Nanobody design against a cupin type-2 domain protein

The nanobody covered a surface of strands and adjoining loops, mixing nonpolar, aromatic and charged side chains, on a cupin type-2 domain-containing protein from unclassified Candidatus Omnitrophota. All structures and binding effects described here were predicted by computer, and none was measured.

Target sequence: MARVVTRSYRRPGKLLPQSARHFKGRSIRLPAGEAVEWHSTRRREEVILIFRGSVSLEVRDGDGRIHATRLTDGRLAFITPQVWHRVVNRSRRQAHYLYITA

Starting nanobody: QVQLVETGGGLVQAGGSLRLSCAASGNTSFLPALGWFRQAPGKQRELVAAITMYDDTNYADSVKGRFTISRDNTKGSVYLQMNSLKPEDTAVYYCAASGSPRLSLDARYWGRGTQVTVSS

Modelled complex:
């Protein structure tokens, strides 16, 4: 039976209940100078939403070039499958963001 | 700061099972890989199993099919279910966490380890 499940996205950790069939997501606190290093979501699409501070979303294209986009509070990025990326906090303050994949 | 604490080690007969737990304190939410290493006396520390923030897993060939890594959906605790244990699995098992999705010996955080002894 379908129902509504809620939780704070501000609290770090898993965002979605075990019963979710398609979505996965986590809330992340990224300390100053730290990174979630290079990875891909393989077959999954990804949305990243910054809700405090700023990060550099760095993406490797098919030629191996790195493209950086600064994302700040209130910004959302969509990342297609197979894209190699990392999220780097180049600021002096902790950044808070979440991701959802499907 | 992050502290990792392993529990669940002990003495078990060959063919038996153990479940190791790794409790994390502090902020592990940005660490894309967590997992387990082991070190037998006189040998180098080796990766046993890793799990990513996207729940992808990988295993050392020597433990595939016998060991299963998992994580708690809420607390971020990491577990290692070890079945069909062999004397060669005897080692100190360490929980580790890395800022890279590839968990390696340069992992940033390490637990103190828990002894697993498999008797014949």

Residues are numbered sequentially along each chain, without an antibody numbering scheme. At the start, the binder's CDR1 lay against the target's Arg29, Leu30, Pro31, Glu34 and Val36. CDR2 reached from target Arg26 across Tyr99 to His39 and Arg42, while CDR3 met Glu34 and the loop beginning at Glu37. At each step, a script changed the incumbent, meaning the best design so far, and the result was compared with it.

Step 1. With p.Pro32Phe in CDR1, the design was expected to be a stronger binder. Proline had rested against target Val36, and phenylalanine kept that contact while also reaching target His39. The larger ring probably covered this surface more fully, although binder Met53 lost its backbone hydrogen bond to target Arg26 and binder Pro101 left His39. This design became the incumbent.

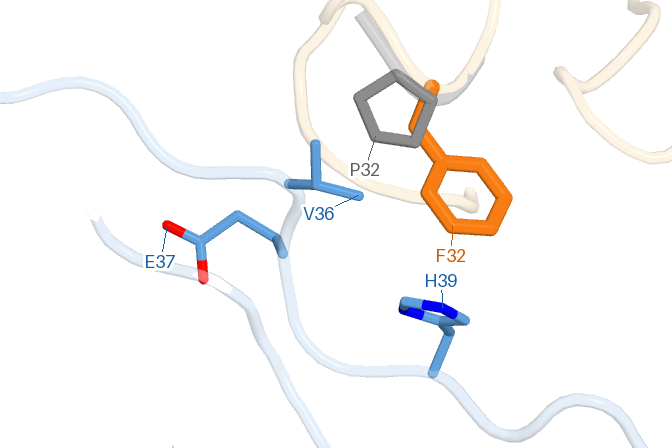
The p.Pro32Phe change near target Val36, Glu37 and His39, with the old side chain in gray, the new one in orange and target residues in blue. The close-ups each come from a single predicted structure, whose polar contacts are dashed; the description keeps to bonds found in a majority of the models.

Step 2. The CDR2 change p.Asp56Gln left predicted binding about the same. Aspartate had formed a salt bridge with target Arg42, which the neutral glutamine only grazed. That charge pair apparently contributed little, and the incumbent stayed.

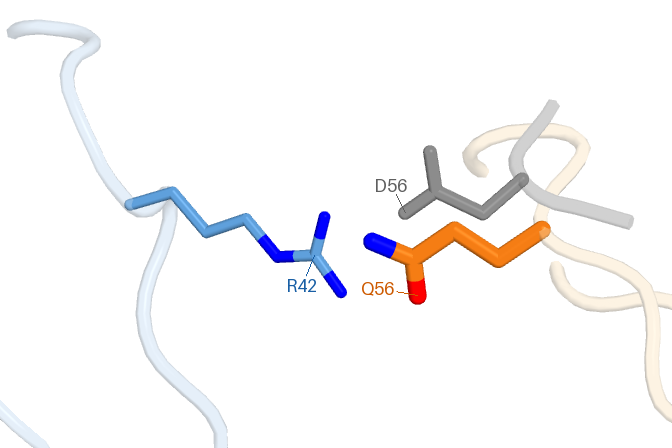
The p.Asp56Gln change beside target Arg42.

Step 3. Combining p.Phe30Asn/p.Phe32Met/p.Met53Phe across CDR1 and CDR2 gave what was expected to be a weaker binder. Phe30 had lain against target Leu30, Pro31 and Glu34, whereas asparagine kept Leu30, hydrogen-bonded to Glu34 and lost Pro31. Met32 preserved the contacts with target Val36 and His39. Phe53 touched only target Arg26, giving up methionine's contacts with Ile28, Val36 and Tyr99. Lost nonpolar packing was a plausible cause, but this step could not assign it to one change. None was kept.

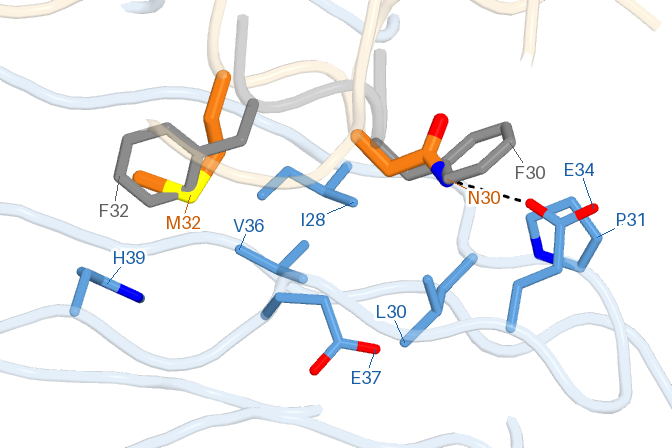
The p.Phe30Asn and p.Phe32Met changes near target Leu30, Pro31, Glu34, Val36 and His39.

Step 4. The variant p.Ser29Trp/p.Tyr54Lys/p.Asp56Glu was expected to be a much weaker binder, and it could not be placed reliably on the target. In the incumbent, CDR1's Ser29 hydrogen-bonded to the backbone of target Arg29. In CDR2, Tyr54 bonded to target His39 and lay against Thr41 and Tyr99, while Asp56 paired with Arg42. A bulky tryptophan or a lysine in place of the aromatic ring could each have disturbed the fit, but their effects could not be separated. The set was dropped.

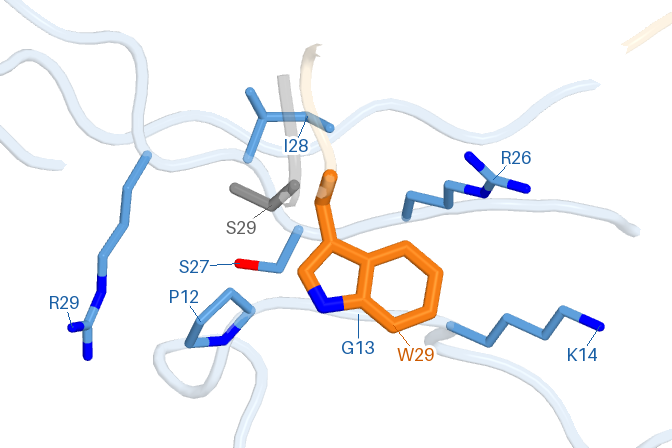
The p.Ser29Trp change near target Lys14, Arg26, Ser27, Ile28 and Arg29.

Step 5. In CDR3, p.Gly99Thr produced a design expected to be a stronger binder. Both residues made the same backbone-to-backbone hydrogen bond with target Glu37. The new contacts arose in CDR2, where Met53 regained its backbone bond to target Arg26 and Asp55 formed a salt bridge with that arginine. Threonine is less flexible than glycine and may have steadied the binder, though its local contacts did not explain the gain. The change joined Phe32 in the incumbent.

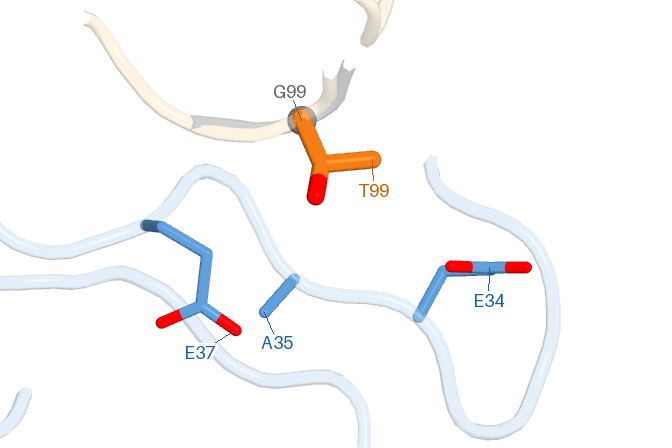
The p.Gly99Thr change beside target Glu34, Ala35 and Glu37.

Step 6. A weaker binder was expected from p.Met53Tyr in CDR2. Methionine had fitted against target Ile28, Val36 and Tyr99, with its backbone bonded to Arg26 and Tyr99. Tyrosine merely leaned on Arg26, and the neighboring binder Tyr54 lost hold of target His39 and Thr41. Phenylalanine had behaved similarly at position 53 in step 3, suggesting that this hollow suited a flexible chain better than a rigid ring. Met53 was retained.

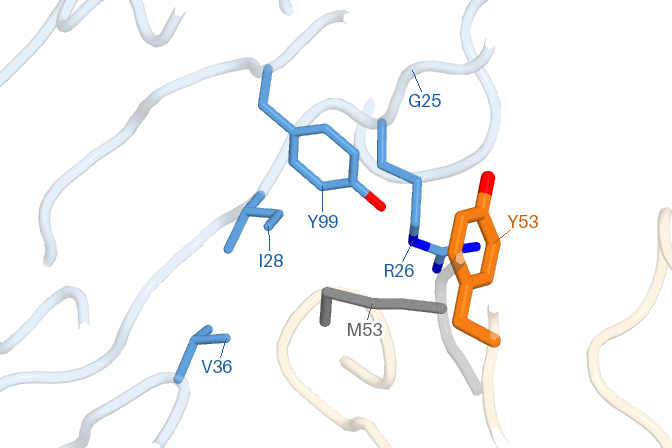
The p.Met53Tyr change near target Arg26, Ile28, Val36 and Tyr99.

Step 7. After p.Tyr54Trp, also in CDR2, the design was expected to bind about as well as the incumbent. Tyrosine had hydrogen-bonded to target His39 and Glu46 and packed against His39, Thr41, Tyr99 and Thr101. Tryptophan lay along His39, Ser40 and Thr41 without those bonds, while binder Met53 moved off target Ile28 and Val36. The broader ring may have made up for the losses by covering the loop. With no advantage, it was not adopted.

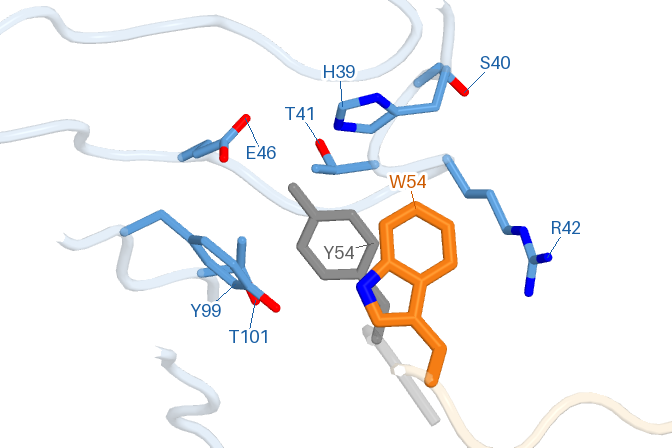
The p.Tyr54Trp change among target His39, Ser40, Thr41, Glu46, Tyr99 and Thr101.

Step 8. The CDR2 variant p.Asp55Asn was expected to be a weaker binder. Aspartate's salt bridge with target Arg26 disappeared, and asparagine found no lasting contact. Binder Met53 also traded its backbone bond to Arg26 for simple packing. Since aspartate and asparagine are nearly the same size, the negative charge probably mattered here, unlike at position 56. Asp55 stayed.

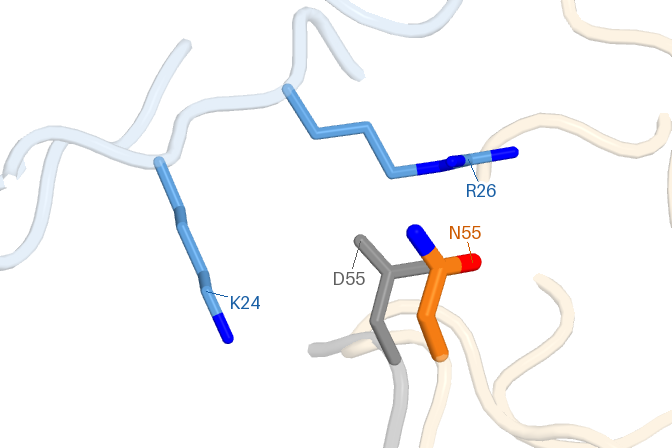
The p.Asp55Asn change near target Lys24 and Arg26.

Step 9. Tried alone, p.Phe30Asn in CDR1 gave a design expected to be a much weaker binder. The ring's packing against target Leu30, Pro31 and Glu34 shrank to glancing contact with the latter two. Binder Asn27 and Ser29 lost their bonds to the backbone of target Arg29, and binder Phe32 shifted from target His39 toward Ile28. New contacts, including a salt bridge from binder Asp56 to target Lys24, did not compensate. Phe30 appeared to anchor the whole loop and was retained.

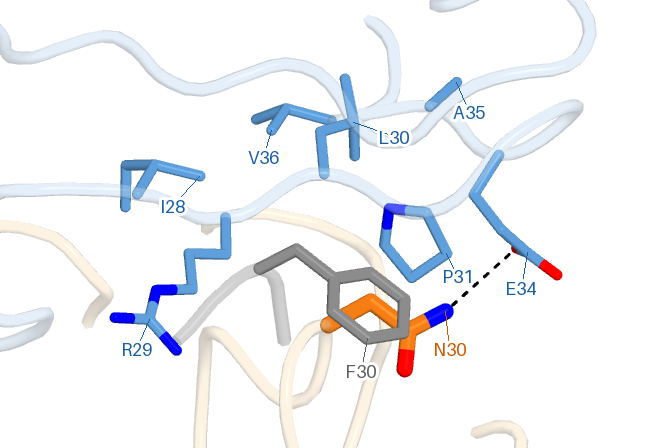
The p.Phe30Asn change near target Arg29, Leu30, Pro31 and Glu34.

Step 10. The set p.Thr28Ser/p.Leu31Phe/p.Ser100Gly, in CDR1 and CDR3, was expected to make a stronger binder. Positions 28 and 31 had no persistent target contact before or after, and position 100 only brushed target Glu37 in either form. The contacts therefore did not explain the improvement. An effect on loop shape was possible, but no single change could be credited. All three entered the incumbent.

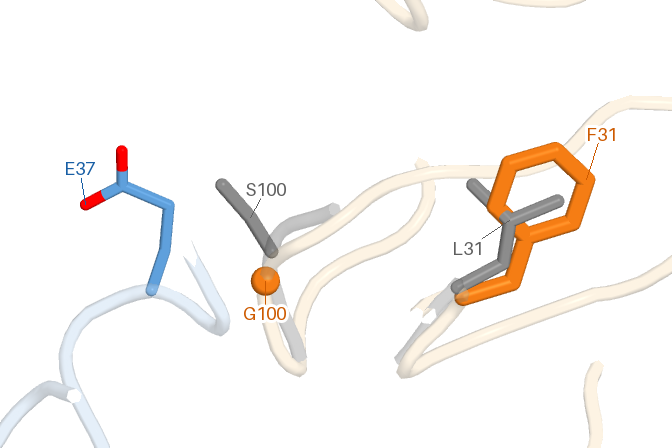
The p.Ser100Gly and p.Leu31Phe changes, with target Glu37.

Step 11. No appreciable difference in binding was predicted for p.Asp106Gly. Neither residue at this CDR3 position held a contact with the target, so removing the acidic side chain apparently cost the interface nothing. The incumbent was unchanged.

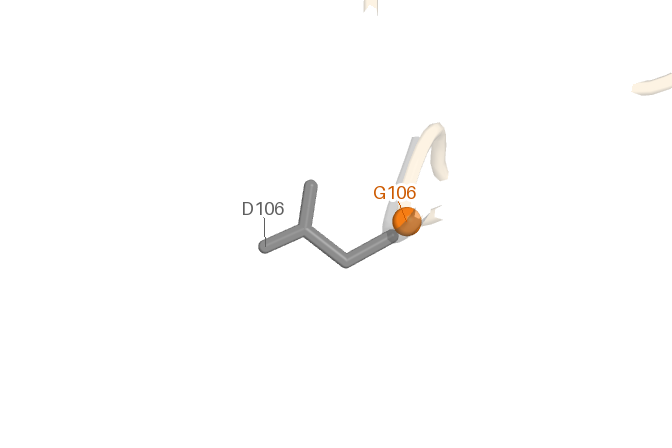
The p.Asp106Gly change, with no target residue close enough to draw.

Step 12. The combination p.Thr52Asp/p.Asn58Thr/p.Asp106Gly came out level with the incumbent in expected binding. These CDR2 and CDR3 positions made no sustained target contact with either set of side chains. Binder Tyr54 lost its hydrogen bond to target Glu46, which suggested, as step 7 had, that this bond was dispensable. The changes were not carried forward.

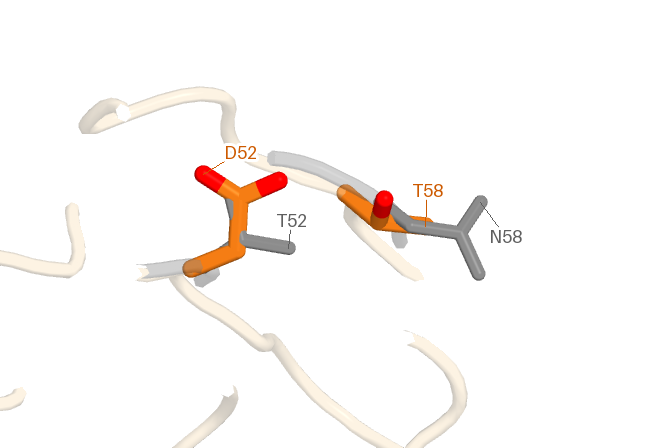
The p.Thr52Asp and p.Asn58Thr changes, with no target residue close enough to draw.

Step 13. With p.Phe30Lys in CDR1, a much weaker binder was expected. Lysine still touched target Pro31 and Glu34 and made a salt bridge with Glu34, but it lost phenylalanine's contact with Leu30. Binder Arg108 gave up its own salt bridge to Glu34, binder Phe32 left target Val36, and binder Pro101 left target Trp38. The new charge pair thus seemed only to replace an existing one while sacrificing nonpolar packing. Phe30 stayed.

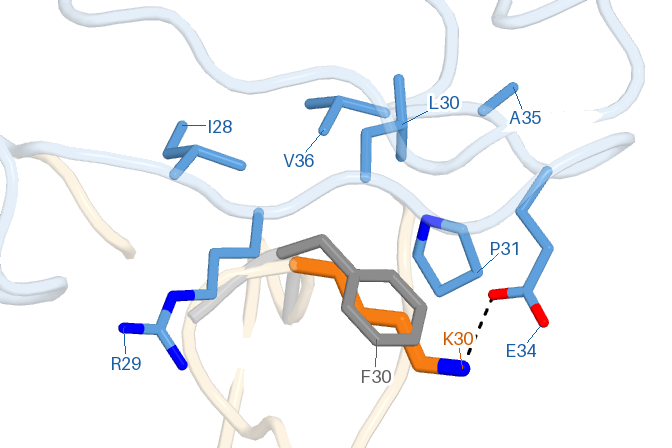
The p.Phe30Lys change near target Leu30, Pro31, Glu34 and Val36.

Step 14. The design carrying p.Asn27Glu/p.Ser29Val/p.Thr99Leu was expected to be a far weaker binder. In CDR1, Asn27 and Ser29 had hydrogen-bonded to the backbone of target Arg29. Glu27 made no stable contact, and Val29, lacking a hydroxyl, only skimmed target Pro31 and Glu34. In CDR3, Leu99 lost the backbone bond to target Glu37, and Arg108 parted from target Glu34. Losing backbone attachments in both loops probably loosened the interface, though each change's share was unknown. The incumbent stood.

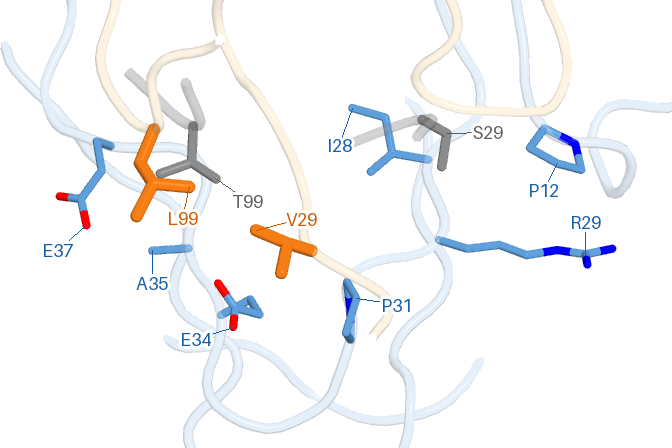
The p.Thr99Leu and p.Ser29Val changes near target Arg29, Pro31, Glu34, Ala35 and Glu37.

Step 15. Expected binding held roughly steady after p.Ser104Thr in CDR3. Neither small hydroxyl-bearing residue engaged the target consistently. Binder Pro101 lost its contacts with target Trp38 and His39, suggesting that this packing was not essential. Serine was kept.

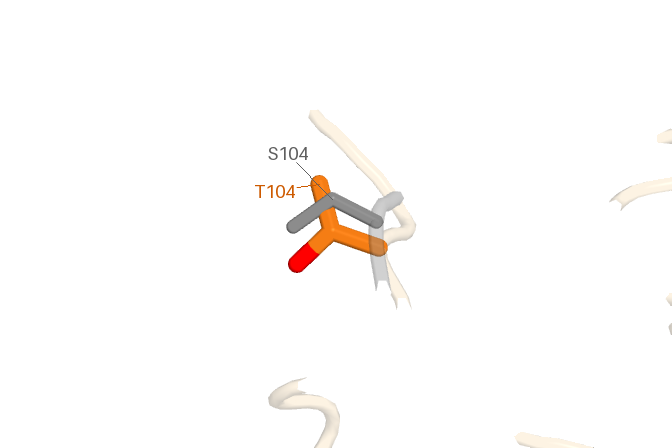
The p.Ser104Thr change, with no target residue close enough to draw.

Step 16. The CDR1 variant p.Ala33Ser was expected to be neither a stronger nor a weaker binder. Alanine had no regular target contact, and serine's added hydroxyl found no partner there. Binder Pro101 again came away from target Trp38 without evident cost. The incumbent remained.

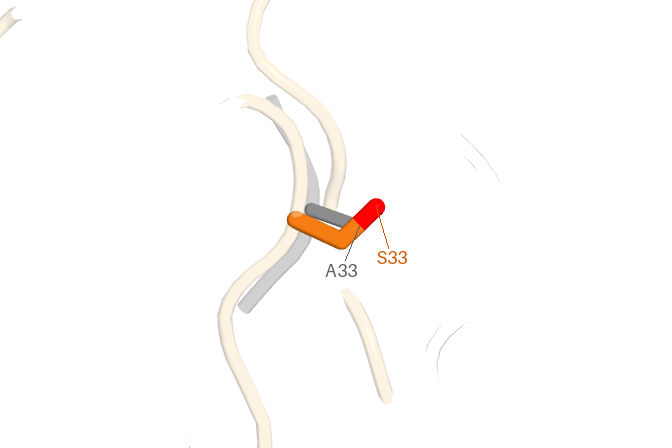
The p.Ala33Ser change, with no target residue close enough to draw.

Step 17. Together, p.Phe32Pro/p.Tyr54Gly/p.Tyr109Phe yielded what was expected to be a much weaker binder, with no dependable placement on the target. They removed CDR1's ring from target Val36 and His39, CDR2's ring from target His39, Thr41 and Tyr99, and the hydroxyl of CDR3's Tyr109, which had bonded to target Glu34. Proline 32 had been compatible with a modelled complex at the start, so its return alone seemed an unlikely explanation, but the changes were not separated here. They were discarded.

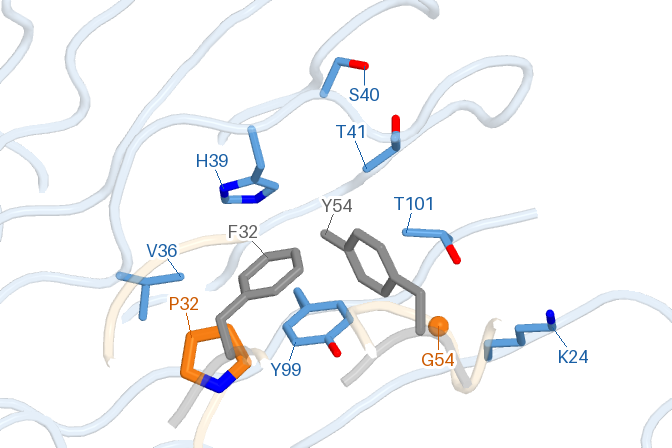
The p.Tyr54Gly and p.Phe32Pro changes near target Val36, His39, Thr41 and Tyr99.

The best design overall was the incumbent from step 10, carrying p.Thr28Ser/p.Leu31Phe/p.Pro32Phe/p.Gly99Thr/p.Ser100Gly. It was expected to be a much stronger binder than the starting nanobody, and its interface was predicted with confidence.

Final nanobody: QVQLVETGGGLVQAGGSLRLSCAASGNSSFFFALGWFRQAPGKQRELVAAITMYDDTNYADSVKGRFTISRDNTKGSVYLQMNSLKPEDTAVYYCAASTGPRLSLDARYWGRGTQVTVSS

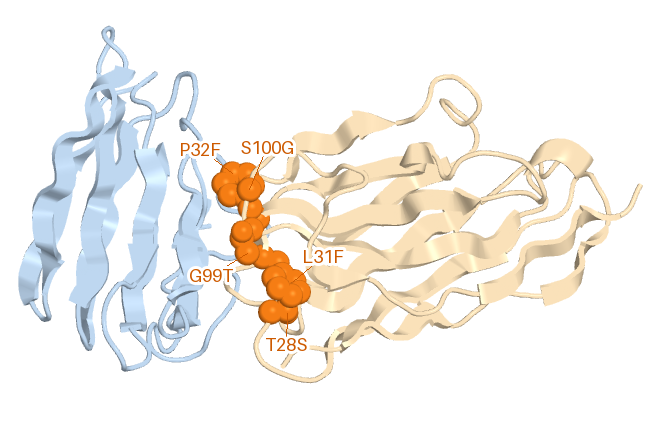
The whole final complex, with the target in pale blue, the binder in pale orange and side chains that differ from the start as orange spheres.

For this target, the predictions favored nonpolar packing supported by backbone hydrogen bonds. Binder position 30 was best served by phenylalanine against target Leu30 and Pro31, and position 32 by phenylalanine across target Val36 and His39. Position 53 suited flexible methionine against target Val36 and Tyr99. Position 54 accepted tyrosine or tryptophan beside target His39 and Thr41, and both combinations that removed its ring lost a reliable placement.

Among polar features, the predictions favored a negative charge at binder position 55, facing target Arg26, and threonine over glycine at binder position 99, whose backbone paired with target Glu37. The small polar Asn27 and Ser29 along the target's Arg29 backbone, and Arg108 and Tyr109 at target Glu34, also looked worth preserving, though none was changed alone. The changes tried at binder positions 33, 52, 56, 58, 104 and 106 could be made with little predicted effect. The predictions argued against polar or charged replacements for Phe30, even when they bonded to target Glu34, against aromatic rings at position 53, and against neutralizing Asp55.